# Reading a Minibinder Interface on a DUF2384 Protein

The surface our binder covers is mostly helical, with nonpolar side chains among lysines and arginines and a glycine-bearing loop alongside. It belongs to a DUF2384 domain-containing protein from Gammaproteobacteria.

The target: METLKFDFIKVVSGGLITNNSNALEEITVATTGLKASSIFLLSKSLGWEQKLIAKTIGTTTRTLERHVKERKRLGINLSQNALEVARLSSIGISYFGDVKRWNEWLNTAHTQFDGKAPKEFLHTIRGRELIKRIINGLEYGFTA

The starting minibinder, 64 residues long: QPLSVYDIADLLAEAYLKLKKEIRKENGGDDDDDDDDDDNSPALSPVKKIHNYLSQYLIELILQ

Co-folded model of the target and the binder:
Amino acid sequence: METLKFDFIKVVSGGLITNNSNALEEITVATTGLKASSIFLLSKSLGWEQKLIAKTIGTTTRTLERHVKERKRLGINLSQNALEVARLSSIGISYFGDVKRWNEWLNTAHTQFDGKAPKEFLHTIRGRELIKRIINGLEYGFTA
Amino acid sequence: QPLSVYDIADLLAEAYLKLKKEIRKENGGDDDDDDDDDDNSPALSPVKKIHNYLSQYLIELILQ
């Protein structure tokens, strides 16, 4: 992908892995656990409120702040969710061109999301899969 | 032994959370939650600005 401007996998992992890293490298990072501070860096780079990123990965801002204070790494489930959101966002920005347009799309109601905005489905595995599939359809379906 | 960008991000987040708590204490507030996101305290504005700048610098460094 020659147009990838922002690698959110690289941001959330502190540079340990990228969107191009293999699955075993990603599994190792997720098993070790991401730092909660990197979740806040991810949200800042996406222009998201901390509540949104916390809900999206399945936790709360209070829990993330506690991990920062205790210097405790995230467990594997939260880490994997964060990596999935980072990858989805890298795909979104690659298609839409920048963070602003990605966020605008996430906040716009679509028939394919039952008249709701894609943002409302970010916190579920199936919702993220649906978002990814629809972006893939936009890339192929509109350009065909 | 050397600090990574990842370790520096932790230190920045810890410092910001501590300073925010201290400023809220001085203003007589025991906030419950949402004040953190929308705090209009003038005392927090310079701290937020510096935190945002340093966070953005770290992001750019990681992306290099």

All structures and binding effects here are computed by a model, and none is measured. Each round makes substitutions in the binder and is compared with the baseline, the best design so far.

## The two contact helices

Is A13M+L63Q predicted to weaken or strengthen association with the target? It does neither, so the starting design stays. Met13 keeps alanine's contact with target Val68 and reaches Phe40. Gln63 gives up leucine's contact with target Val11 but hydrogen-bonds to the Asp7 backbone. The pose also shifts, making individual effects hard to separate.

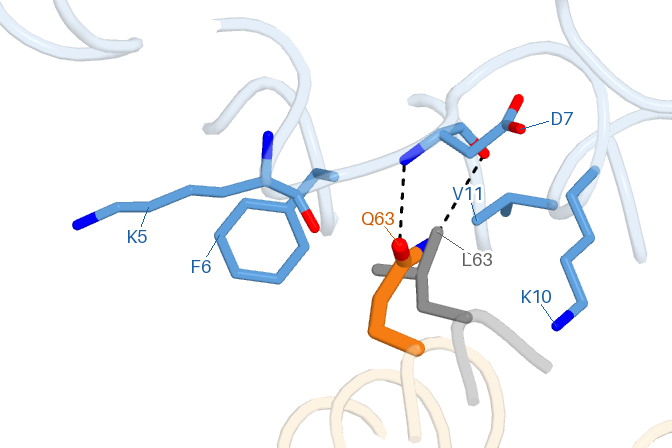
L63Q beside target Phe6, Asp7 and Val11, with the old side chain gray, the new one orange and target residues blue. Each close-up shows one of several predicted models, with close polar atoms joined by dashes; a bond that most other predictions lack is treated as absent in the text.

Before K21D+H51Y goes on an order sheet, is it expected to hurt binding? No, it helps, and becomes the baseline. Neither original residue had a steady target contact. Now Asp21 forms a salt bridge with target Lys69, and Tyr51 lies against target Lys44. Replacing a positive charge with a negative one near a lysine makes chemical sense, though either substitution could be responsible.

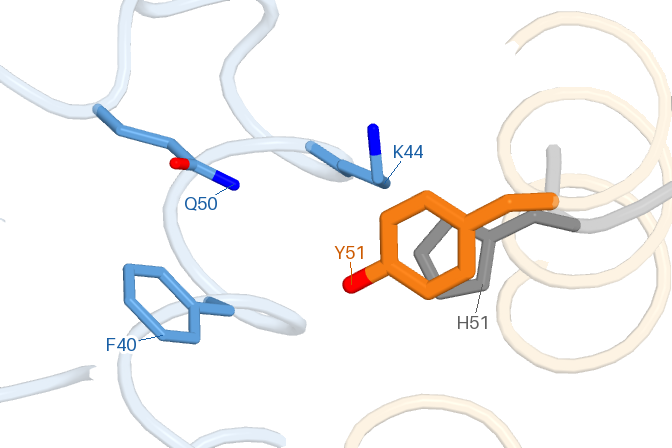
H51Y with target Phe40, Lys44 and Gln50.

## The acidic loop and first helix

Is predicted binding tighter or looser after D33S+D34A? Neither, really. Ser33 only grazes target Arg62, where aspartate made a backbone hydrogen bond, and Ala34 loses contacts with target Thr60, Thr61 and Arg62. These loop contacts appear to contribute little.

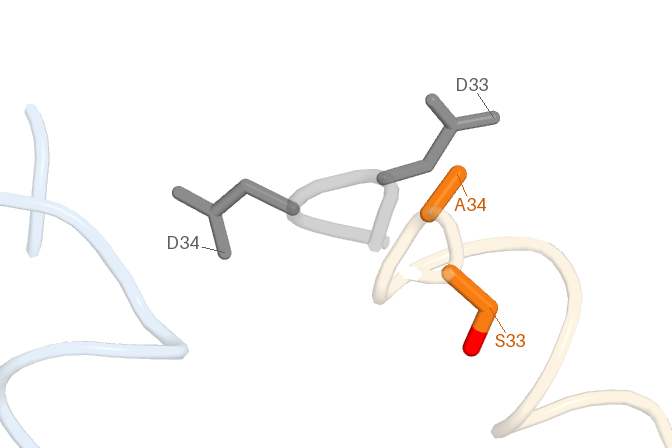
D33S+D34A, with the old binder laid onto the new pose and no target residue close enough to draw.

Is the D33V+D39E variant predicted to be the better binder? No, it is comparable. Val33 retains the hydrogen bond to target Arg62, which uses the binder's backbone and needs no aspartate. Position 39, previously out of contact, now puts a negative charge near target Glu65, while binder Asp36 gains a salt bridge to target Lys51.

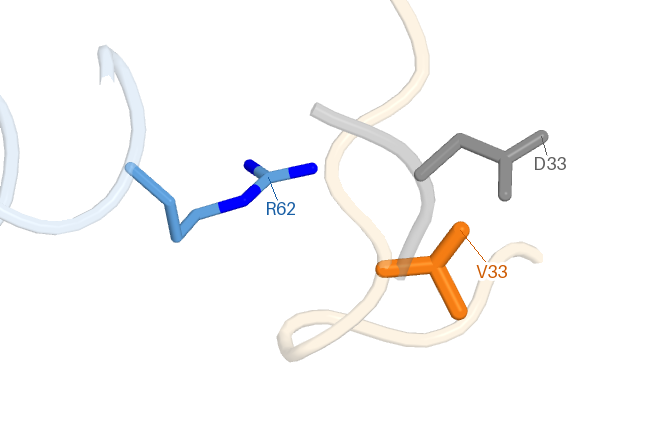
D33V with target Arg62.

Is it true that D10F+E14V+D31L leaves predicted binding unaffected? Yes, essentially. Salt bridges from binder Asp10 and Glu14 to target Lys35 and Arg71 disappear, as does a hydrogen bond to target Ser37. Phe10 instead covers target Ser37, Val68 and Arg71, perhaps compensating, while Val14 brushes Val68. Leu31 keeps the backbone bond to target Arg62.

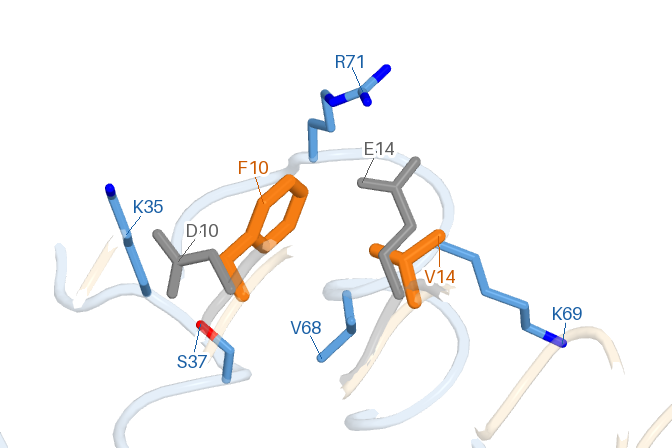
D10F+E14V among target Lys35, Ser37, Val68 and Arg71.

Suppose someone swaps in D32N+D34E: would the model see an upgrade? No, more of a wash. Position 32 goes from grazing target Arg62 to a backbone hydrogen bond with it, while Glu34 loses its hold on target Thr60 and Thr61 and only skims Arg62. The loop seems able to trade one attachment for another.

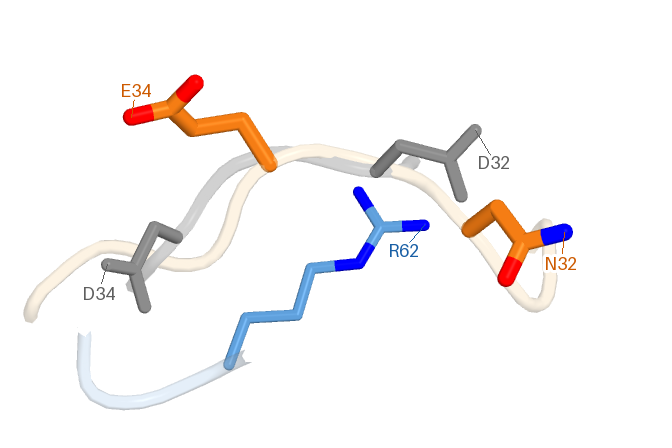
D32N+D34E near target Arg62, with the old binder laid onto the new pose.

Does Y6H+E14Y+R24P weaken or strengthen the modelled association? Neither. His6 keeps target Gly14 but exchanges Gly15 for Lys35. Tyr14 replaces a salt bridge to target Arg71 with packing across Val68, Lys69 and Arg71, and binder Asp10 takes over the bridge. Pro24 removes a positive charge near target Arg62. Gains and losses may cancel.

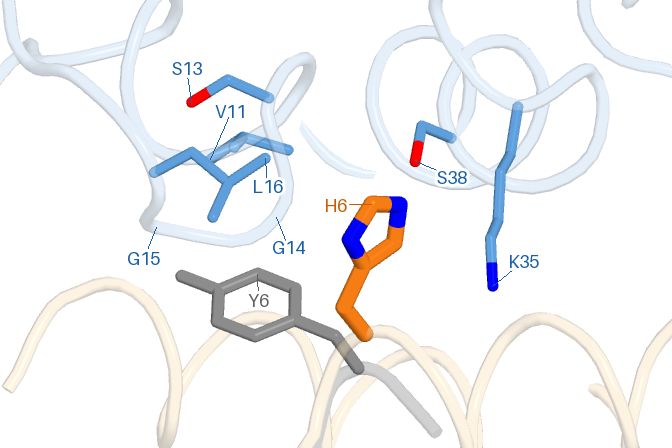
Y6H beside target Gly14, Gly15 and Lys35.

Would you expect Y6F+K20R to hurt binding? It is predicted to help, and we carry both forward. Phe6 keeps tyrosine's contacts with target Gly14 and Gly15 and adds Lys10. Glycines leave backbone exposed, which plausibly suits a flat ring. Arg20 preserves lysine's salt bridge to target Glu65, although it also approaches the positive Lys69. We cannot divide the credit.

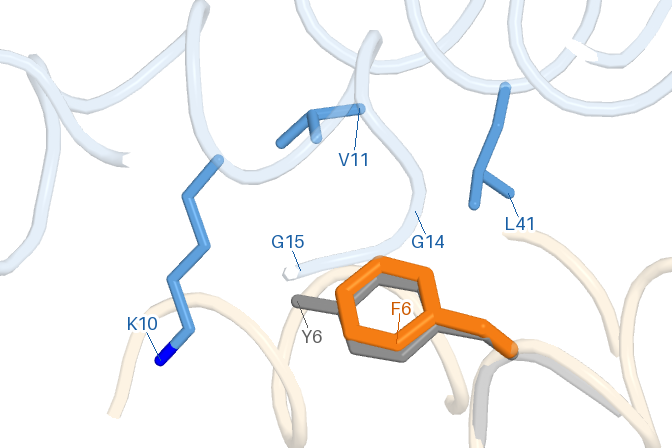
Y6F with target Lys10, Val11, Gly14, Gly15 and Leu41.

## Around target Lys44 and Glu65

Tighter or looser after D35N+N52D? Looser, by prediction, so the baseline stands. Asn35 removes a negative charge near target Glu65, and Asp52 turns a hydrogen bond with target Lys44 into a salt bridge. Both look favorable, and although binder Glu14 loses packing against target Arg71, the contacts do not really explain the decline.

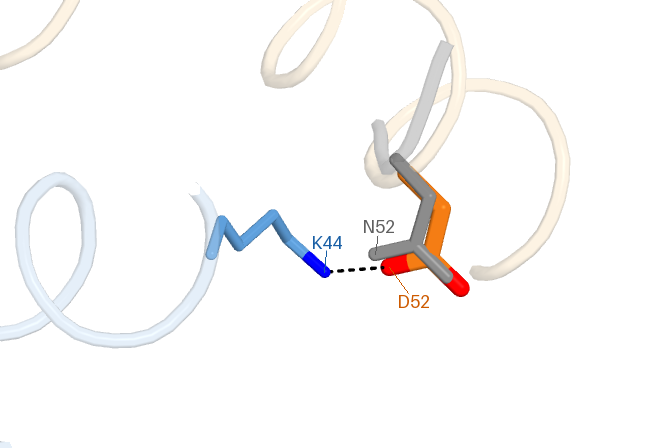
N52D with target Lys44.

Does S55M+Q64A give a better predicted binder? No, a comparable one, and it is set aside. Serine touched target Lys44, and the longer methionine also reaches Leu41. Ala64 drops a faint contact with target Leu4. The added nonpolar contact brings no clear gain in this pairing.

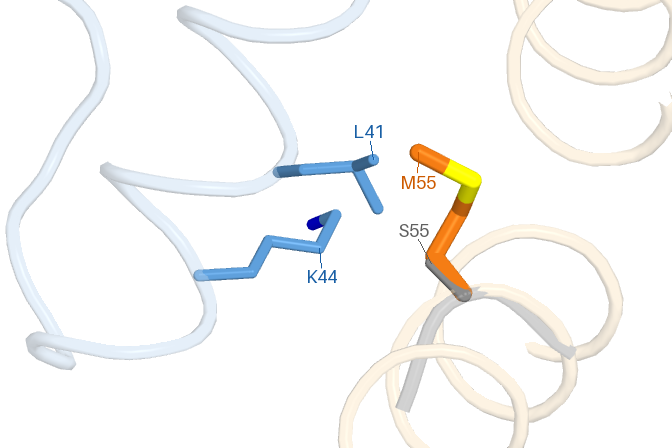
S55M against target Leu41 and Lys44.

Is it true that R20Y+D35E makes no difference? No, predicted binding drops. Tyr20 loses arginine's salt bridge with target Glu65 and finds no steady replacement. Glu35 is also out of contact, ending aspartate's approach to that same glutamate. The missing bridge is a likely cause, though position 35 may contribute.

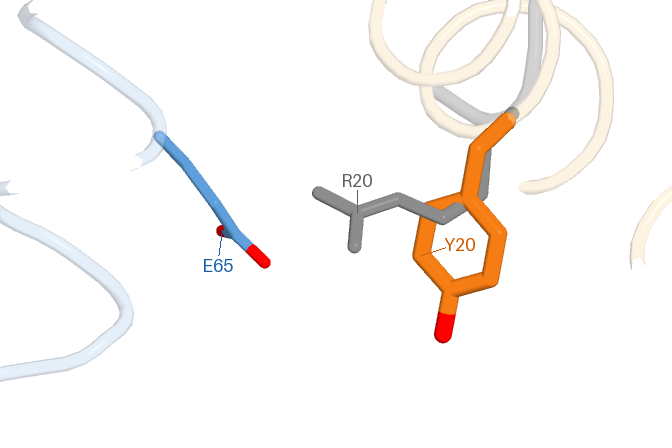
R20Y with target Glu65.

## The nonpolar patch and its edges

Suppose we swap in F6T+I62E: is that an upgrade? No, it is a large predicted downgrade. Thr6 touches target Gly14 and Lys35 but loses the ring's contacts with Lys10 and Gly15. Glu62 keeps its backbone bond to target Lys10 and gains a bond to the Gly15 backbone, yet abandons isoleucine's packing against Lys10 and Leu41. Polar groups apparently cannot replace the nonpolar cover lost here.

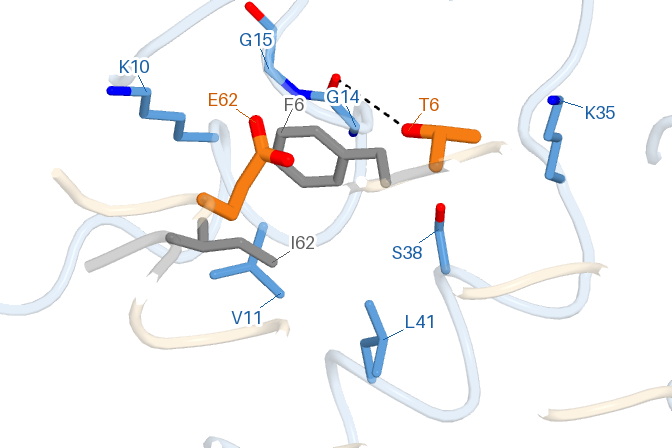
F6T+I62E around target Lys10, Gly14, Gly15, Lys35 and Leu41.

Does A13D+L17V weaken or strengthen the association? The model says it weakens it. Where alanine brushed target Ser37 and Val68, Asp13 presses against both and Phe40. The shorter Val17 keeps target Glu65 and Lys69 but loses Val68. A short acid against nonpolar groups may be costly, as may the lost leucine contact.

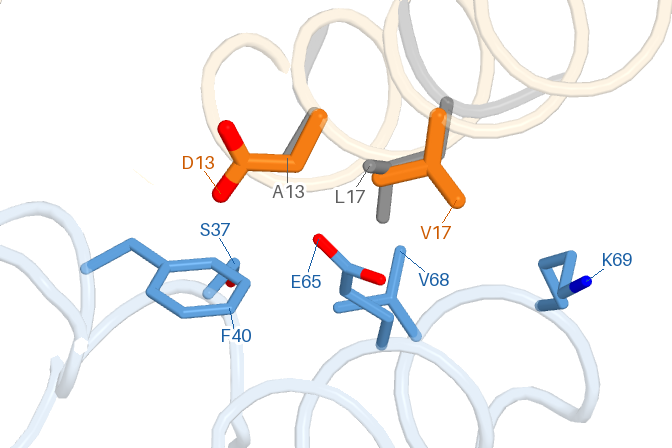
A13D+L17V with target Ser37, Phe40, Glu65, Val68 and Lys69.

Before we order S55W+I59Y, does it hurt? Yes, predicted binding suffers greatly. Trp55 adds target Leu41 to serine's Lys44 contact. But where isoleucine met target Leu41, Lys44 and Ser45, Tyr59 retains only Ser45, and binder Ile62 loses its backbone bond to target Lys10. Two large rings may be too much for this space.

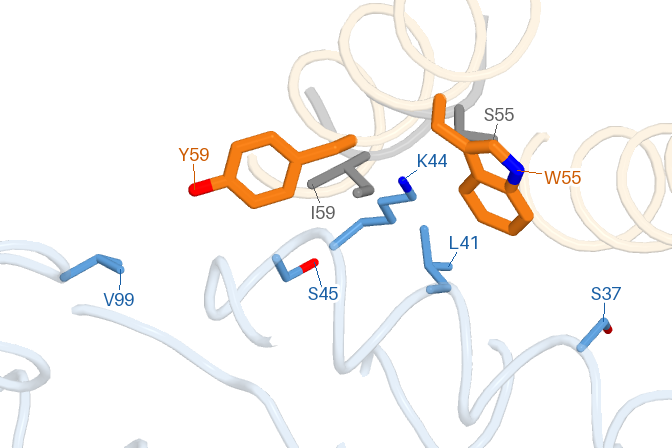
S55W+I59Y beside target Leu41, Lys44 and Ser45.

Tighter or looser with L11F+D34E? The prediction is looser. Phe11 loses leucine's faint contact with target Arg71, and position 34, previously free, just grazes target Arg62. The pose shifts, moving binder Phe6 off target Gly15 toward Ser13, Leu16 and Lys35. Since D34E was tolerated earlier, suspicion falls on Phe11, though the background differs.

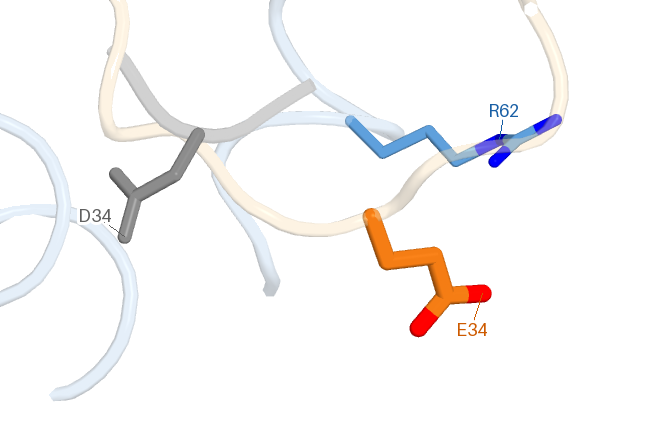
D34E near target Arg62, with the old binder laid onto the new pose.

Is A13E+I59L predicted to bind better? No, about equally. Glu13 meets target Ser37, Phe40 and Val68 as Asp13 did, but also reaches Lys44 for a salt bridge, which may offset the cost of placing a charge there. Leu59 keeps isoleucine's contacts and adds target Val11, suggesting that similar aliphatic shapes fit.

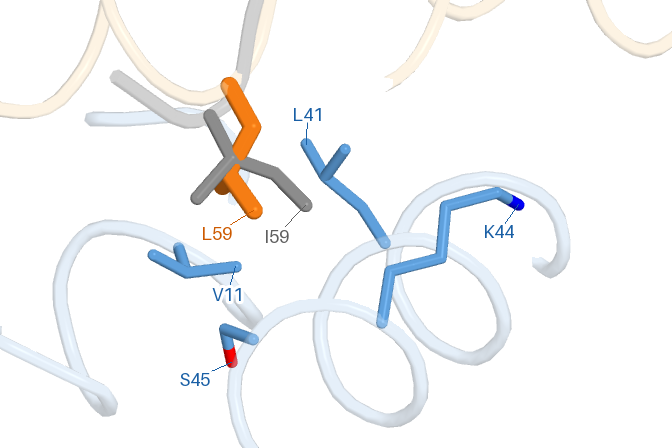
I59L with target Val11, Leu41, Lys44 and Ser45.

Is it true that D32A+I59Y+L63Q leaves binding unaffected? No, it is expected to drop. Ala32 loses a backbone bond to target Arg62, and Gln63 makes only glancing contacts where leucine rested on target Leu4 and Val11. Tyr59 touches target Val11 and Ser45 but again loses Leu41 and Lys44. That repetition suggests tyrosine fits poorly even without Trp55.

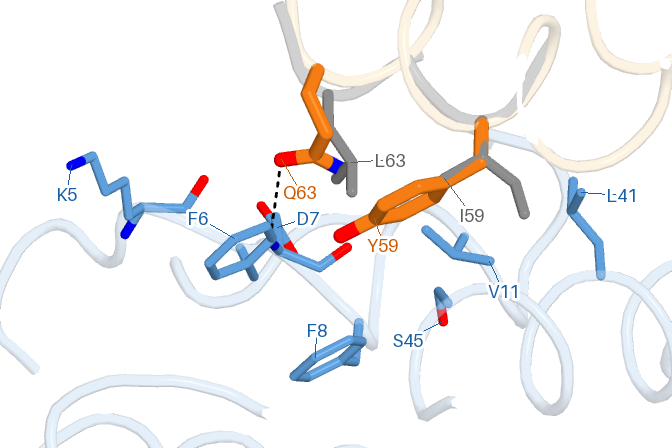
I59Y+L63Q around target Phe6, Val11, Leu41 and Ser45.

## The charged edge, loop and third helix

Suppose K18S+R20H+D32S goes in: an upgrade? No, the model sees a steep downgrade. Ser32 keeps the backbone bond to target Arg62, but Ser18 loses lysine's packing against target Lys69, and His20 loses the bridge to target Glu65. Both rounds that break this bridge fare worse, which points to a need for a long, positive side chain.

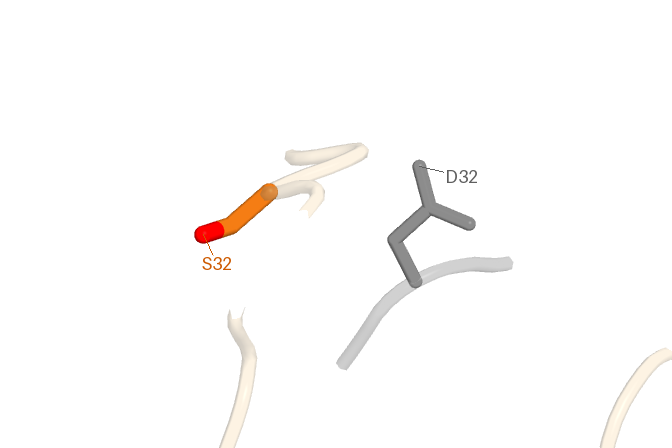
D32S, with the old binder laid onto the new pose and no target residue close enough to draw.

Does G29I+S55M+I59V weaken or strengthen the predicted association? It strengthens it, giving a new baseline. Position 29 has no steady target contact before or after. Met55 extends from target Lys44 to Phe40 and Leu41, while Val59 keeps isoleucine's contacts with Leu41, Lys44 and Ser45. Since S55M brought no clear gain earlier, the smaller valine may let methionine settle, though an indirect effect of Ile29 remains possible.

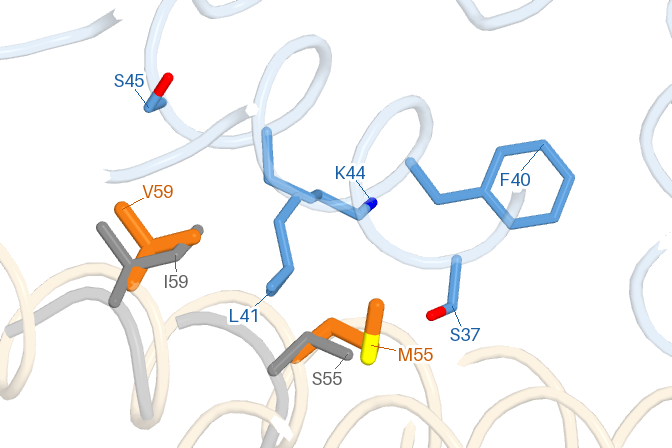
S55M+I59V against target Phe40, Leu41, Lys44 and Ser45.

## What this target wants

That last baseline is the best overall, carrying Y6F+K20R+K21D+G29I+H51Y+S55M+I59V. It is predicted to bind far better than the start, with a confidently modelled interface.

Its sequence: QPLSVFDIADLLAEAYLKLRDEIRKENGIDDDDDDDDDDNSPALSPVKKIYNYLMQYLVELILQ

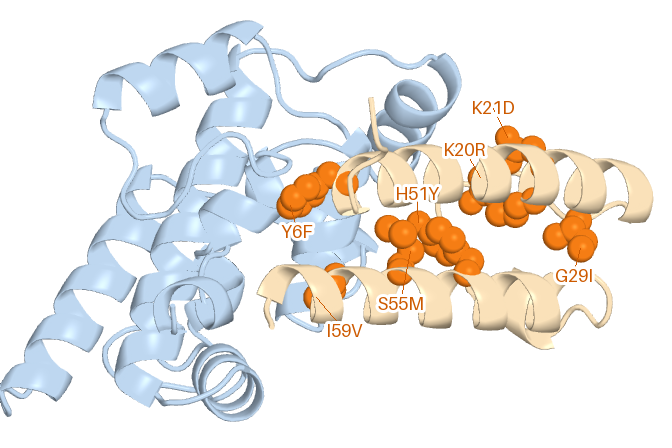
The whole final complex, with the target pale blue, the binder pale orange and side chains that differ from the start as orange spheres.

The predictions favor nonpolar cover from both contact helices. A ring at binder position 6, preferably phenylalanine, lies over target Gly14 and Gly15. Met55 and a compact aliphatic residue at 59 cover target Leu41 and Lys44, with binder Ile62 beside target Lys10 and binder Leu17 against target Val68.

Around that cover, they favor complementary charges: arginine or lysine at binder position 20 for target Glu65, and aspartate at 21 for target Lys69. Binder Asp10 and Glu14 also form salt bridges but appear replaceable when an aromatic ring supplies packing, and binder loop positions 31 to 34 tolerate considerable change.

The predictions discourage tyrosine at 59, loss of the positive charge at 20, and the pairs F6T+I62E and A13D+L17V. Because substitutions came in groups, these preferences remain inferences, and a new salt bridge does not guarantee better predicted binding.